Client: The site on this target, the flagellar secretion chaperone FliS from Myxococcia, is a mostly helical surface where greasy side chains lie among acidic and basic ones. How can a 90-residue minibinder cover the former while accommodating the latter?

The target sequence is MHNPYQSSRVLTADRGQLLLMLYDGALRFNGQAVDEIGRGQYLKALPYMRRVMAIVQELSAMLDHSRAPEICANLERLYQFVLDRIVAAQTDRSAKPLADVTRILGDLRQTWQEALEKANDKKPMERTG

The starting design is SEEIERETRELASALISFLRRNGVKVTEEGARGLYNAARAFVTAIARLEESEDEEERERNIAEVTHGFKLLARAFLDAIEADREEEEEEQ

The predicted pose of the binder on its target:
């Protein structure tokens, strides 16, 4: 039959979970690119780097400029910097710029995760009847 | 600079306005915290964009991610203060 509490949870918190899933995917593919470059397999790293770029572009596209244009503008500048570092890794054939990508996306993900957890604790929608 | 100060003011007042539209009473301390965090974040992004070498870039990345954490913390602290006041009045 189902998982009705999970279905209710998805309907109310799906955007936050999608956000974290995108960060996790980008971090995973970025790590795989780093691994392949470290093995001397630059050509095998290229598809992973393209996937990271696509996910970062999706993160940028998810920003709702109509409701919060100022924070969205700042996050877009940061996401553009991340894209530029991936391009630098491609140009340099080096994993070194990808460390910057890991640091930024990892720290942002941790901050979002902590914020989403605290918001759920302070507004326990499943607790209030 | 004037641009950083303008961007800081715009970001901080937008977050304060968002909280107020959603029924949160933003205290003077909360507004100051949001302003300080916004300044840190906006300034750090500008410096990151101007980074010229690896050492400068690494330092500025740390400042950006720290500023974002401060901003999230200040935002949630404002909500927490309002919720605690609301619960105590009941």
């Amino acid at each position: 039959m189902h998982n009705p509490y999970q279905s209710s949870r998805v309907l109310t918190a799906d955007r936050g979970q999608l956000l974290l899933m995108l960060y996790d995917g980008a971090l995973r593919f970025n790590g795989q690119a780093v691994d392949e470059i470290g093995r001397g397999q630059y050509l095998k790293a290229l598809p992973y780097m393209r996937r990271v770029m696509a996910i970062v572009q999706e993160l940028s596209a998810m920003l709702d400029h109509s409701r919060a244009p100022e924070i969205c503008a700042n996050l877009e500048r940061l996401y553009q910097f991340v894209l530029d570092r991936i391009v630098a890794a491609q140009t340099d054939r080096s994993a070194k710029p990808l460390a910057d990508v890991t640091r930024i996306l990892g720290d942002l993900r941790q901050t979002w995760q902590e914020a989403l957890e605290k918001a759920n604790d302070k507004k326990p929608m499943e607790r209030t009847g | 600079s004037e641009e950083i100060e303008r961007e800081t003011r715009e970001l901080a007042s937008a977050l304060i306005s968002f909280l107020r539209r959603n029924g949160v009473k933003v205290t003077e301390e909360g507004a100051r915290g949001l302003y300080n965090a916004a300044r840190a974040f906006v300034t750090a992004i500008a410096r990151l964009e101007e980074s010229e070498d690896e050492e400068e870039r690494e330092r500025n990345i740390a400042e950006v991610t720290h500023g974002f954490k401060l901003l999230a913390r200040a935002f949630l602290d404002a909500i927490e203060a309002d919720r605690e006041e609301e619960e105590e009045e009941q």

Consultant: We can weigh that edit by edit, comparing each trial with the parent sequence, meaning the best design so far. All structures and effects on binding described here are computed predictions, not laboratory measurements.

Client: What does I61F do, in the binder's third helix?

Consultant: It is predicted to be very damaging. Binder Ile61 rests against the target's Phe81, Asp100 and Ile104, whereas the variant has no reliable docking position. An aromatic ring is probably too bulky for that space.

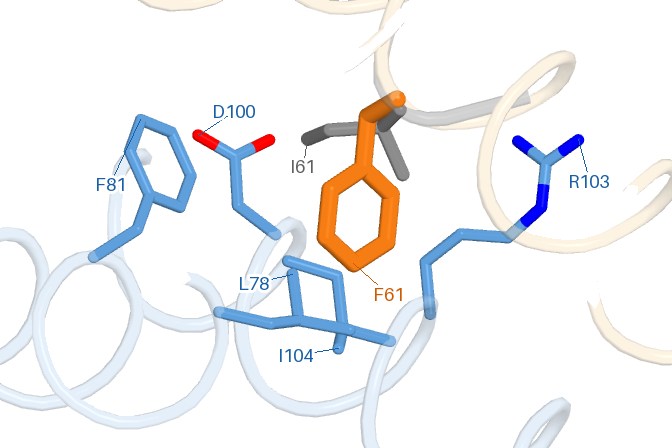
I61F is overlaid on the parent's pose near target Phe81, Asp100 and Ile104, with the old side chain gray, the new one orange and target residues blue. Here and below, any dashes link polar atoms that lie close in one sampled model; some don't hold up in repeat predictions, and the text doesn't count them.

Client: And R57K, a turn earlier in that helix?

Consultant: The calculation strongly disfavors it. Like arginine, the lysine lies against target Phe81 and Arg85, close to the latter's positive charge. Binder Arg73 also comes near the like-charged target Lys118. Arginine's flat guanidinium may suit Phe81 better, but such similar contacts hardly explain so large a loss.

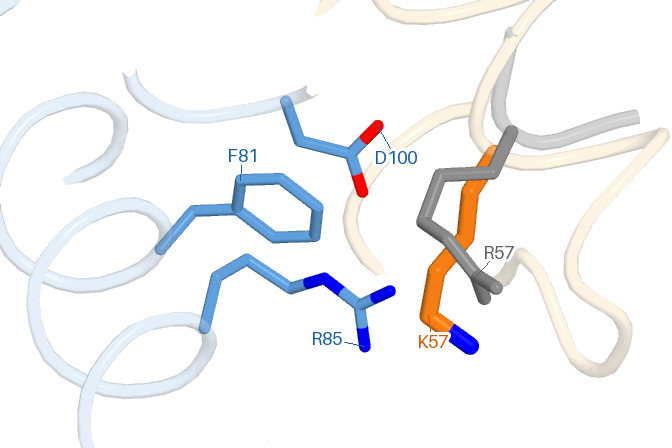
R57K is shown with target Phe81, Arg85 and Asp100.

Client: How about I61V/K69H?

Consultant: This pair is heavily disfavored, and its placement becomes uncertain. Valine has one carbon fewer to offer target Phe81 and Ile104, while binder Lys69 only grazes target Thr111 to begin with. I suspect the lost packing, though the two edits cannot be separated.

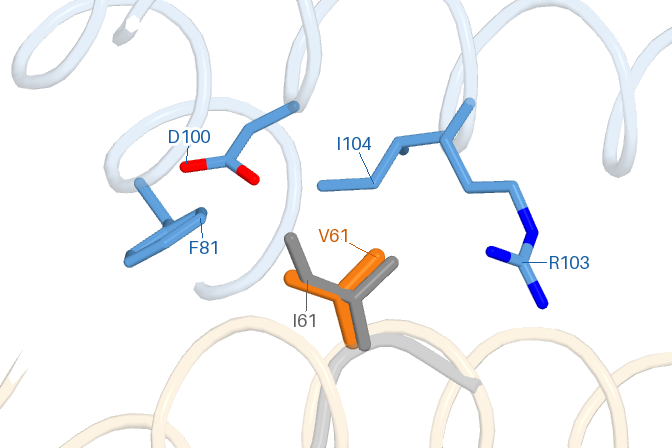
I61V is shown with target Phe81, Asp100 and Ile104.

Client: What happens with T65K?

Consultant: Severe damage is predicted. Binder Thr65 sits against target Asp107 and hydrogen-bonds to it. Lysine could in principle pair with that acid, yet no convincing complex emerges, suggesting that the spot needs a short side chain.

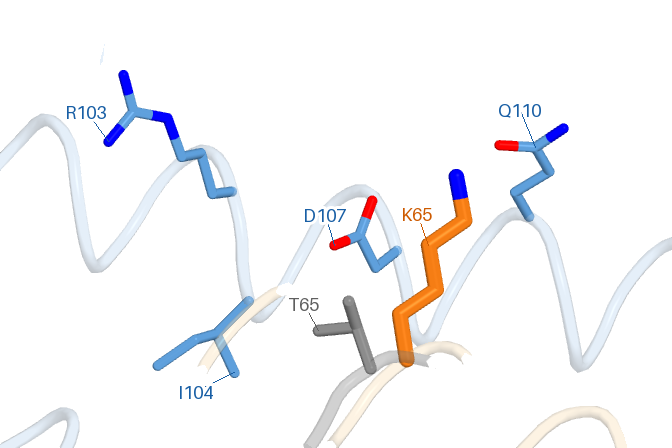
T65K is shown with target Arg103, Ile104 and Asp107.

Client: Returning to binder position 57, what about R57Y?

Consultant: It is strongly disfavored by the calculation. Arginine's contacts with target Phe81 and Arg85 give way to an uncertain arrangement, even though tyrosine removes a like-charge pairing. Since lysine also fares badly, arginine's particular reach and shape seem to matter beyond its charge.

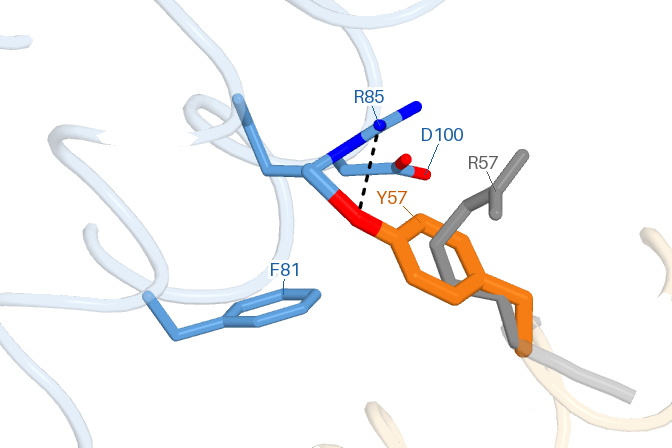
R57Y is shown with target Phe81, Arg85 and Asp100.

Client: What comes of I45S/T65M?

Consultant: Together they are predicted to be highly damaging, leaving no dependable pose. Serine shrinks binder Ile45, which lies against target Asn74 and Arg77 from the second helix. Methionine removes the hydroxyl that binder Thr65 offers Asp107. Either change could be responsible.

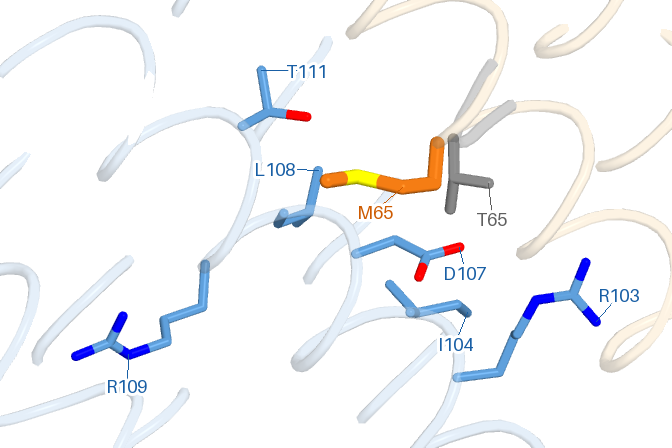
T65M is overlaid on the parent's pose near target Ile104, Asp107 and Thr111.

Client: And introducing two arginines, A46R/L76R?

Consultant: The calculation disfavors that. Binder Ala46 only brushes target Arg77, but Arg46 brings a positive charge close to it. Binder Arg76 keeps leucine's contact with target Lys118 and loses Ala115, and binder Glu80 loses its salt bridge to target Lys122. Adding positive charge beside basic residues plausibly contributes.

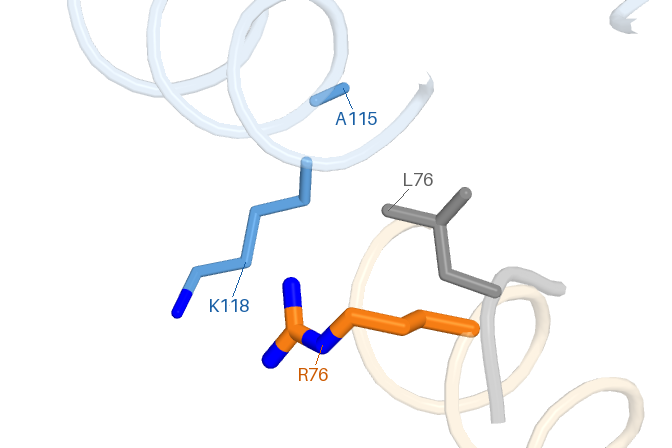
L76R is shown with target Ala115 and Lys118.

Client: How does F68L fare?

Consultant: It is predicted to be severely damaging. Binder Phe68 nestles among target Leu75, Leu108, Thr111 and Trp112; with leucine, the binder cannot be placed reliably. Hydrophobicity alone seems insufficient, and the pocket probably needs the ring's size and flat face.

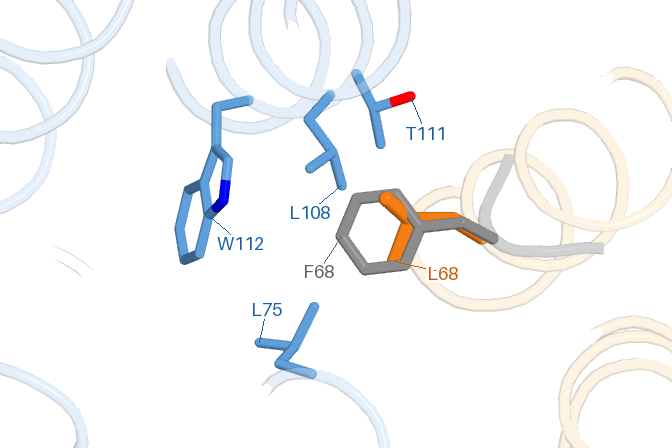
F68L is shown with target Leu75, Leu108, Thr111 and Trp112.

Client: What about R21D, in the first helix?

Consultant: This edit is favored by the calculation and joins the parent sequence. Binder Arg21 skims Arg67 in a target loop, whereas aspartate makes no lasting target contact. With no new bond to credit, relief of repulsion between the arginines is a reasonable guess.

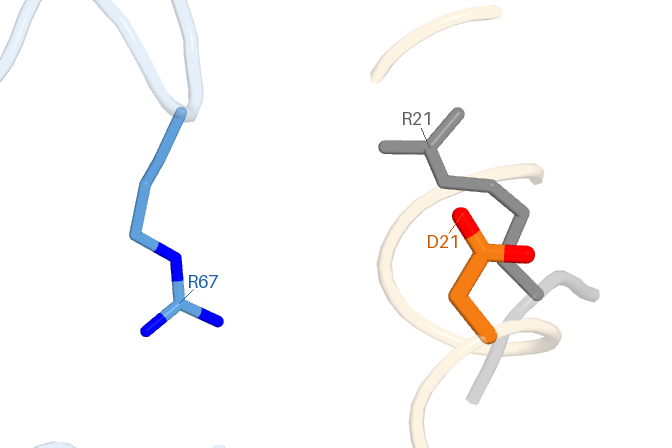
R21D is shown with target Arg67.

Client: And L48E, in the second helix?

Consultant: The calculation disfavors it sharply. Binder Leu48 leans on target Phe81, and the glutamate variant finds no trustworthy pose. Covering an aromatic ring with a carboxylate probably costs hydration with little in return.

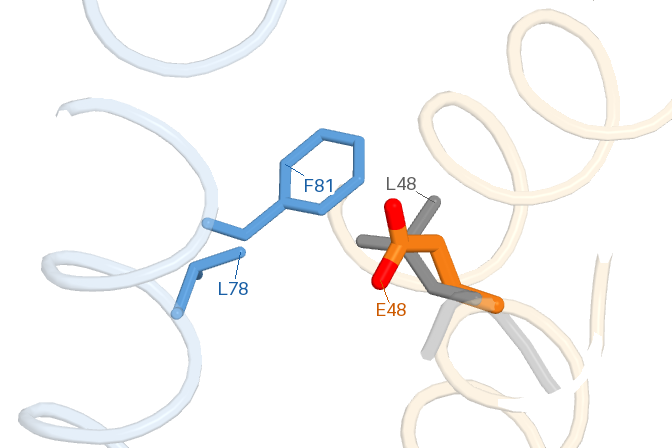
L48E is overlaid on the parent's pose near target Leu78 and Phe81.

Client: What does E10D/F41Y do?

Consultant: A large loss is predicted. Binder residue 10 scarcely meets target Glu70 in either form. Binder Phe41 touches target Ile71 and Asn74, but tyrosine retains only Asn74. Nearby, binder Leu15 reaches Ile71, while Leu11 loses Glu70 and Ile45 loses Asn74. The added hydroxyl may disturb this patch, although neither edit is isolated.

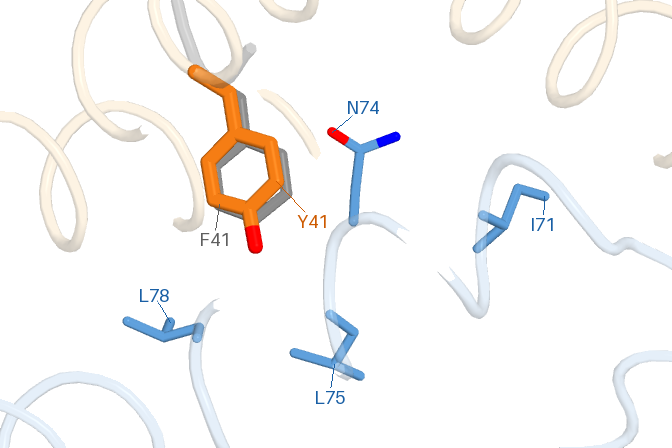
F41Y is shown with target Ile71, Asn74, Leu75 and Leu78.

Client: How about E54D?

Consultant: It is predicted to be tolerated, with no real change, so the parent sequence stays. In the current parent, binder Glu54 hardly reaches target Lys96; aspartate rests against it and forms a salt bridge. Exposed ion pairs often add little because water competes for both partners, which may apply here.

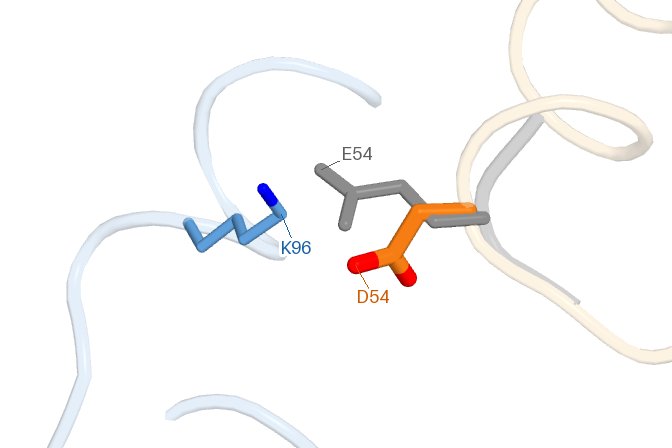
E54D is shown with target Lys96.

Client: And G23Q/E80Q?

Consultant: The calculation is indifferent, and neither edit is kept. In a binder loop, Gly23 has no stable target contact, while Gln23 gains a hydrogen bond involving backbone with target Arg127. Binder Glu80, now only grazing target Lys122, loses that touch as glutamine. Both changes may be minor, or they may cancel.

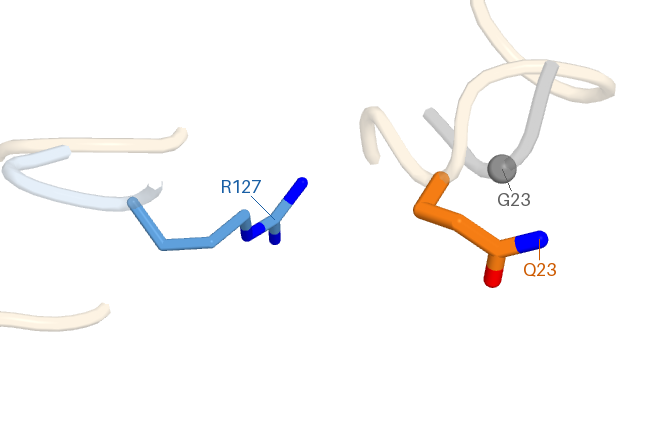
G23Q is shown with target Arg127.

Client: What is the outcome of I61P/V64M?

Consultant: The pair is predicted to be very damaging, with no credible docking. In this parent, binder Ile61 meets target Phe81, Asp100, Arg103 and Ile104, and binder Val64 meets Leu78. Proline tends to disrupt helices and methionine could crowd Leu78, so both are suspects.

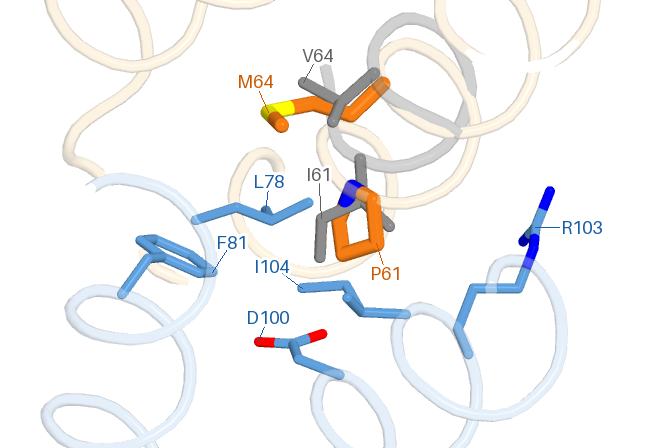
I61P/V64M is overlaid on the parent's pose near target Leu78, Phe81 and Ile104.

Client: What about E7W/L48F?

Consultant: These are strongly disfavored, and the pose becomes unreliable. Tryptophan cannot make binder Glu7's salt bridge with target Arg77, and phenylalanine adds bulk where binder Leu48 meets target Phe81. Their shares of the loss are unknown.

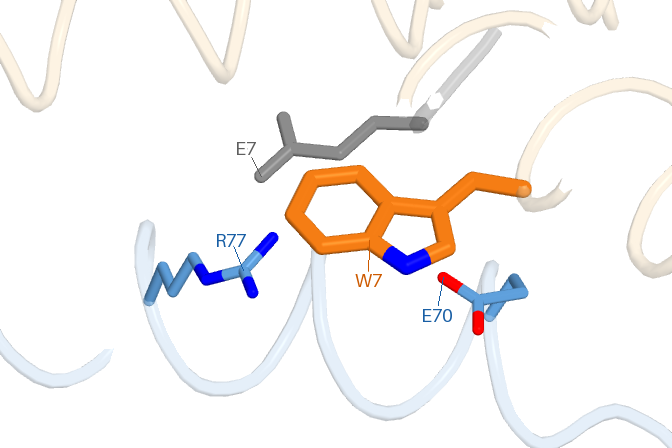
E7W is shown with target Glu70 and Arg77.

Client: And L11I?

Consultant: It is predicted to be tolerated but brings no gain, so it is not retained. Isoleucine keeps leucine's contacts with target Glu70 and Ile71. Binder Arg6 gains a salt bridge to Glu70, but binder Glu7 and Glu10 approach that same acid, and Ala14, Phe41 and Ile45 each lose some packing. These shifts may roughly balance.

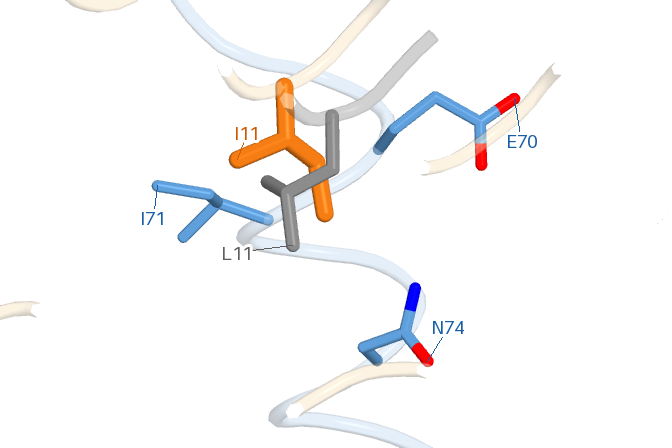
L11I is shown with target Glu70, Ile71 and Asn74.

Client: How does A14S/V64T come out?

Consultant: The pair is predicted to be advantageous, and both edits enter the parent sequence. Binder Ser14 touches target Glu70 as alanine does, and binder Thr64, shaped much like valine, keeps the contact with target Leu78. Binder Glu10 moves near the like-charged Glu70. These contacts do not explain the gain, and neither edit can take sole credit.

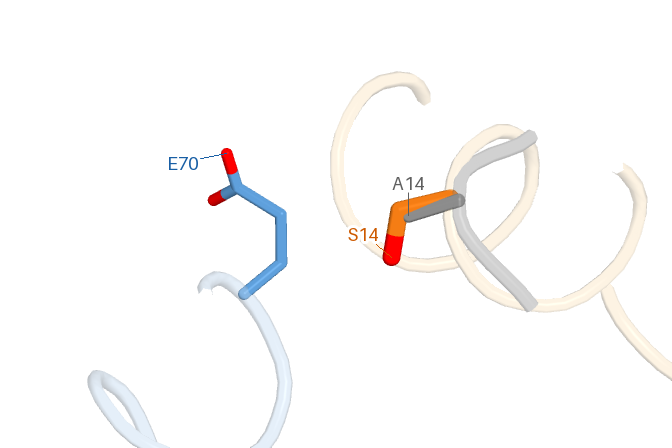
A14S is shown with target Glu70.

Client: What about E7D/V42L?

Consultant: That combination is disfavored by the calculation. The shorter binder Asp7 loses the salt bridge to target Arg77. Binder Leu42 settles against target Asn74, which valine only brushes, but binder Phe41 loses that contact. A new salt bridge from binder Arg73 to target Glu114 does not make up the deficit, which may reflect either the lost reach or the altered packing.

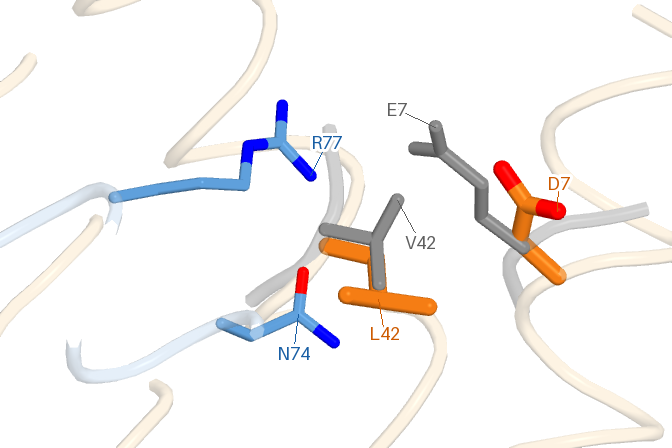
E7D/V42L is shown with target Asn74 and Arg77.

Client: Which design is best overall?

Consultant: The one carrying A14S/R21D/V64T, which the calculation favors over the start and models with a confident interface.

Its sequence is SEEIERETRELASSLISFLRDNGVKVTEEGARGLYNAARAFVTAIARLEESEDEEERERNIAETTHGFKLLARAFLDAIEADREEEEEEQ

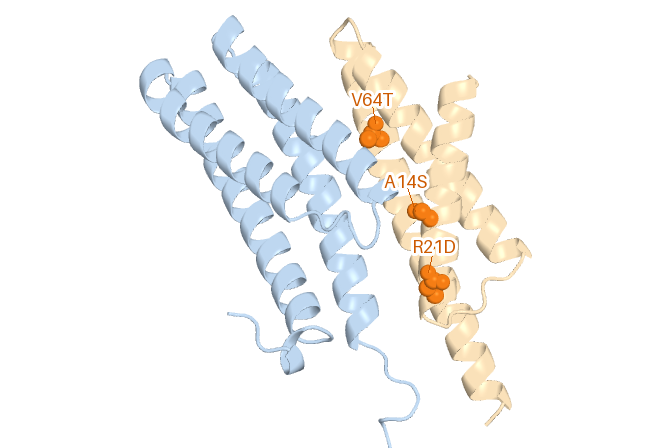
The final complex shows the target in pale blue, the binder in pale orange and side chains differing from the start as orange spheres.

Client: So what does this target want from a binder?

Consultant: The predictions favor closely fitted packing, especially from the binder's third helix. That means Phe68's ring in the target pocket of Leu75, Leu108, Thr111 and Trp112, and Ile61 against target Phe81 and Ile104. Binder Leu48 and Arg57 also cover Phe81, and short, hydroxyl-bearing Thr65 meets target Asp107. Single edits at each of these positions are predicted to be very damaging.

With less certainty, since the evidence comes from paired edits, they favor keeping binder Phe41 and Ile45 near target Asn74, Leu76 near Ala115, and a glutamate at position 7 long enough to reach Arg77. Small side chains with hydroxyls suit binder positions 14 and 64 together, and aspartate is preferred to arginine at 21.

The things to avoid are a smaller side chain at binder position 68, extra bulk at 61 or 65, a carboxylate at 48, replacing Arg57 and, probably, new positive charges beside the target's basic residues. An added salt bridge at the rim does not by itself promise better predicted binding.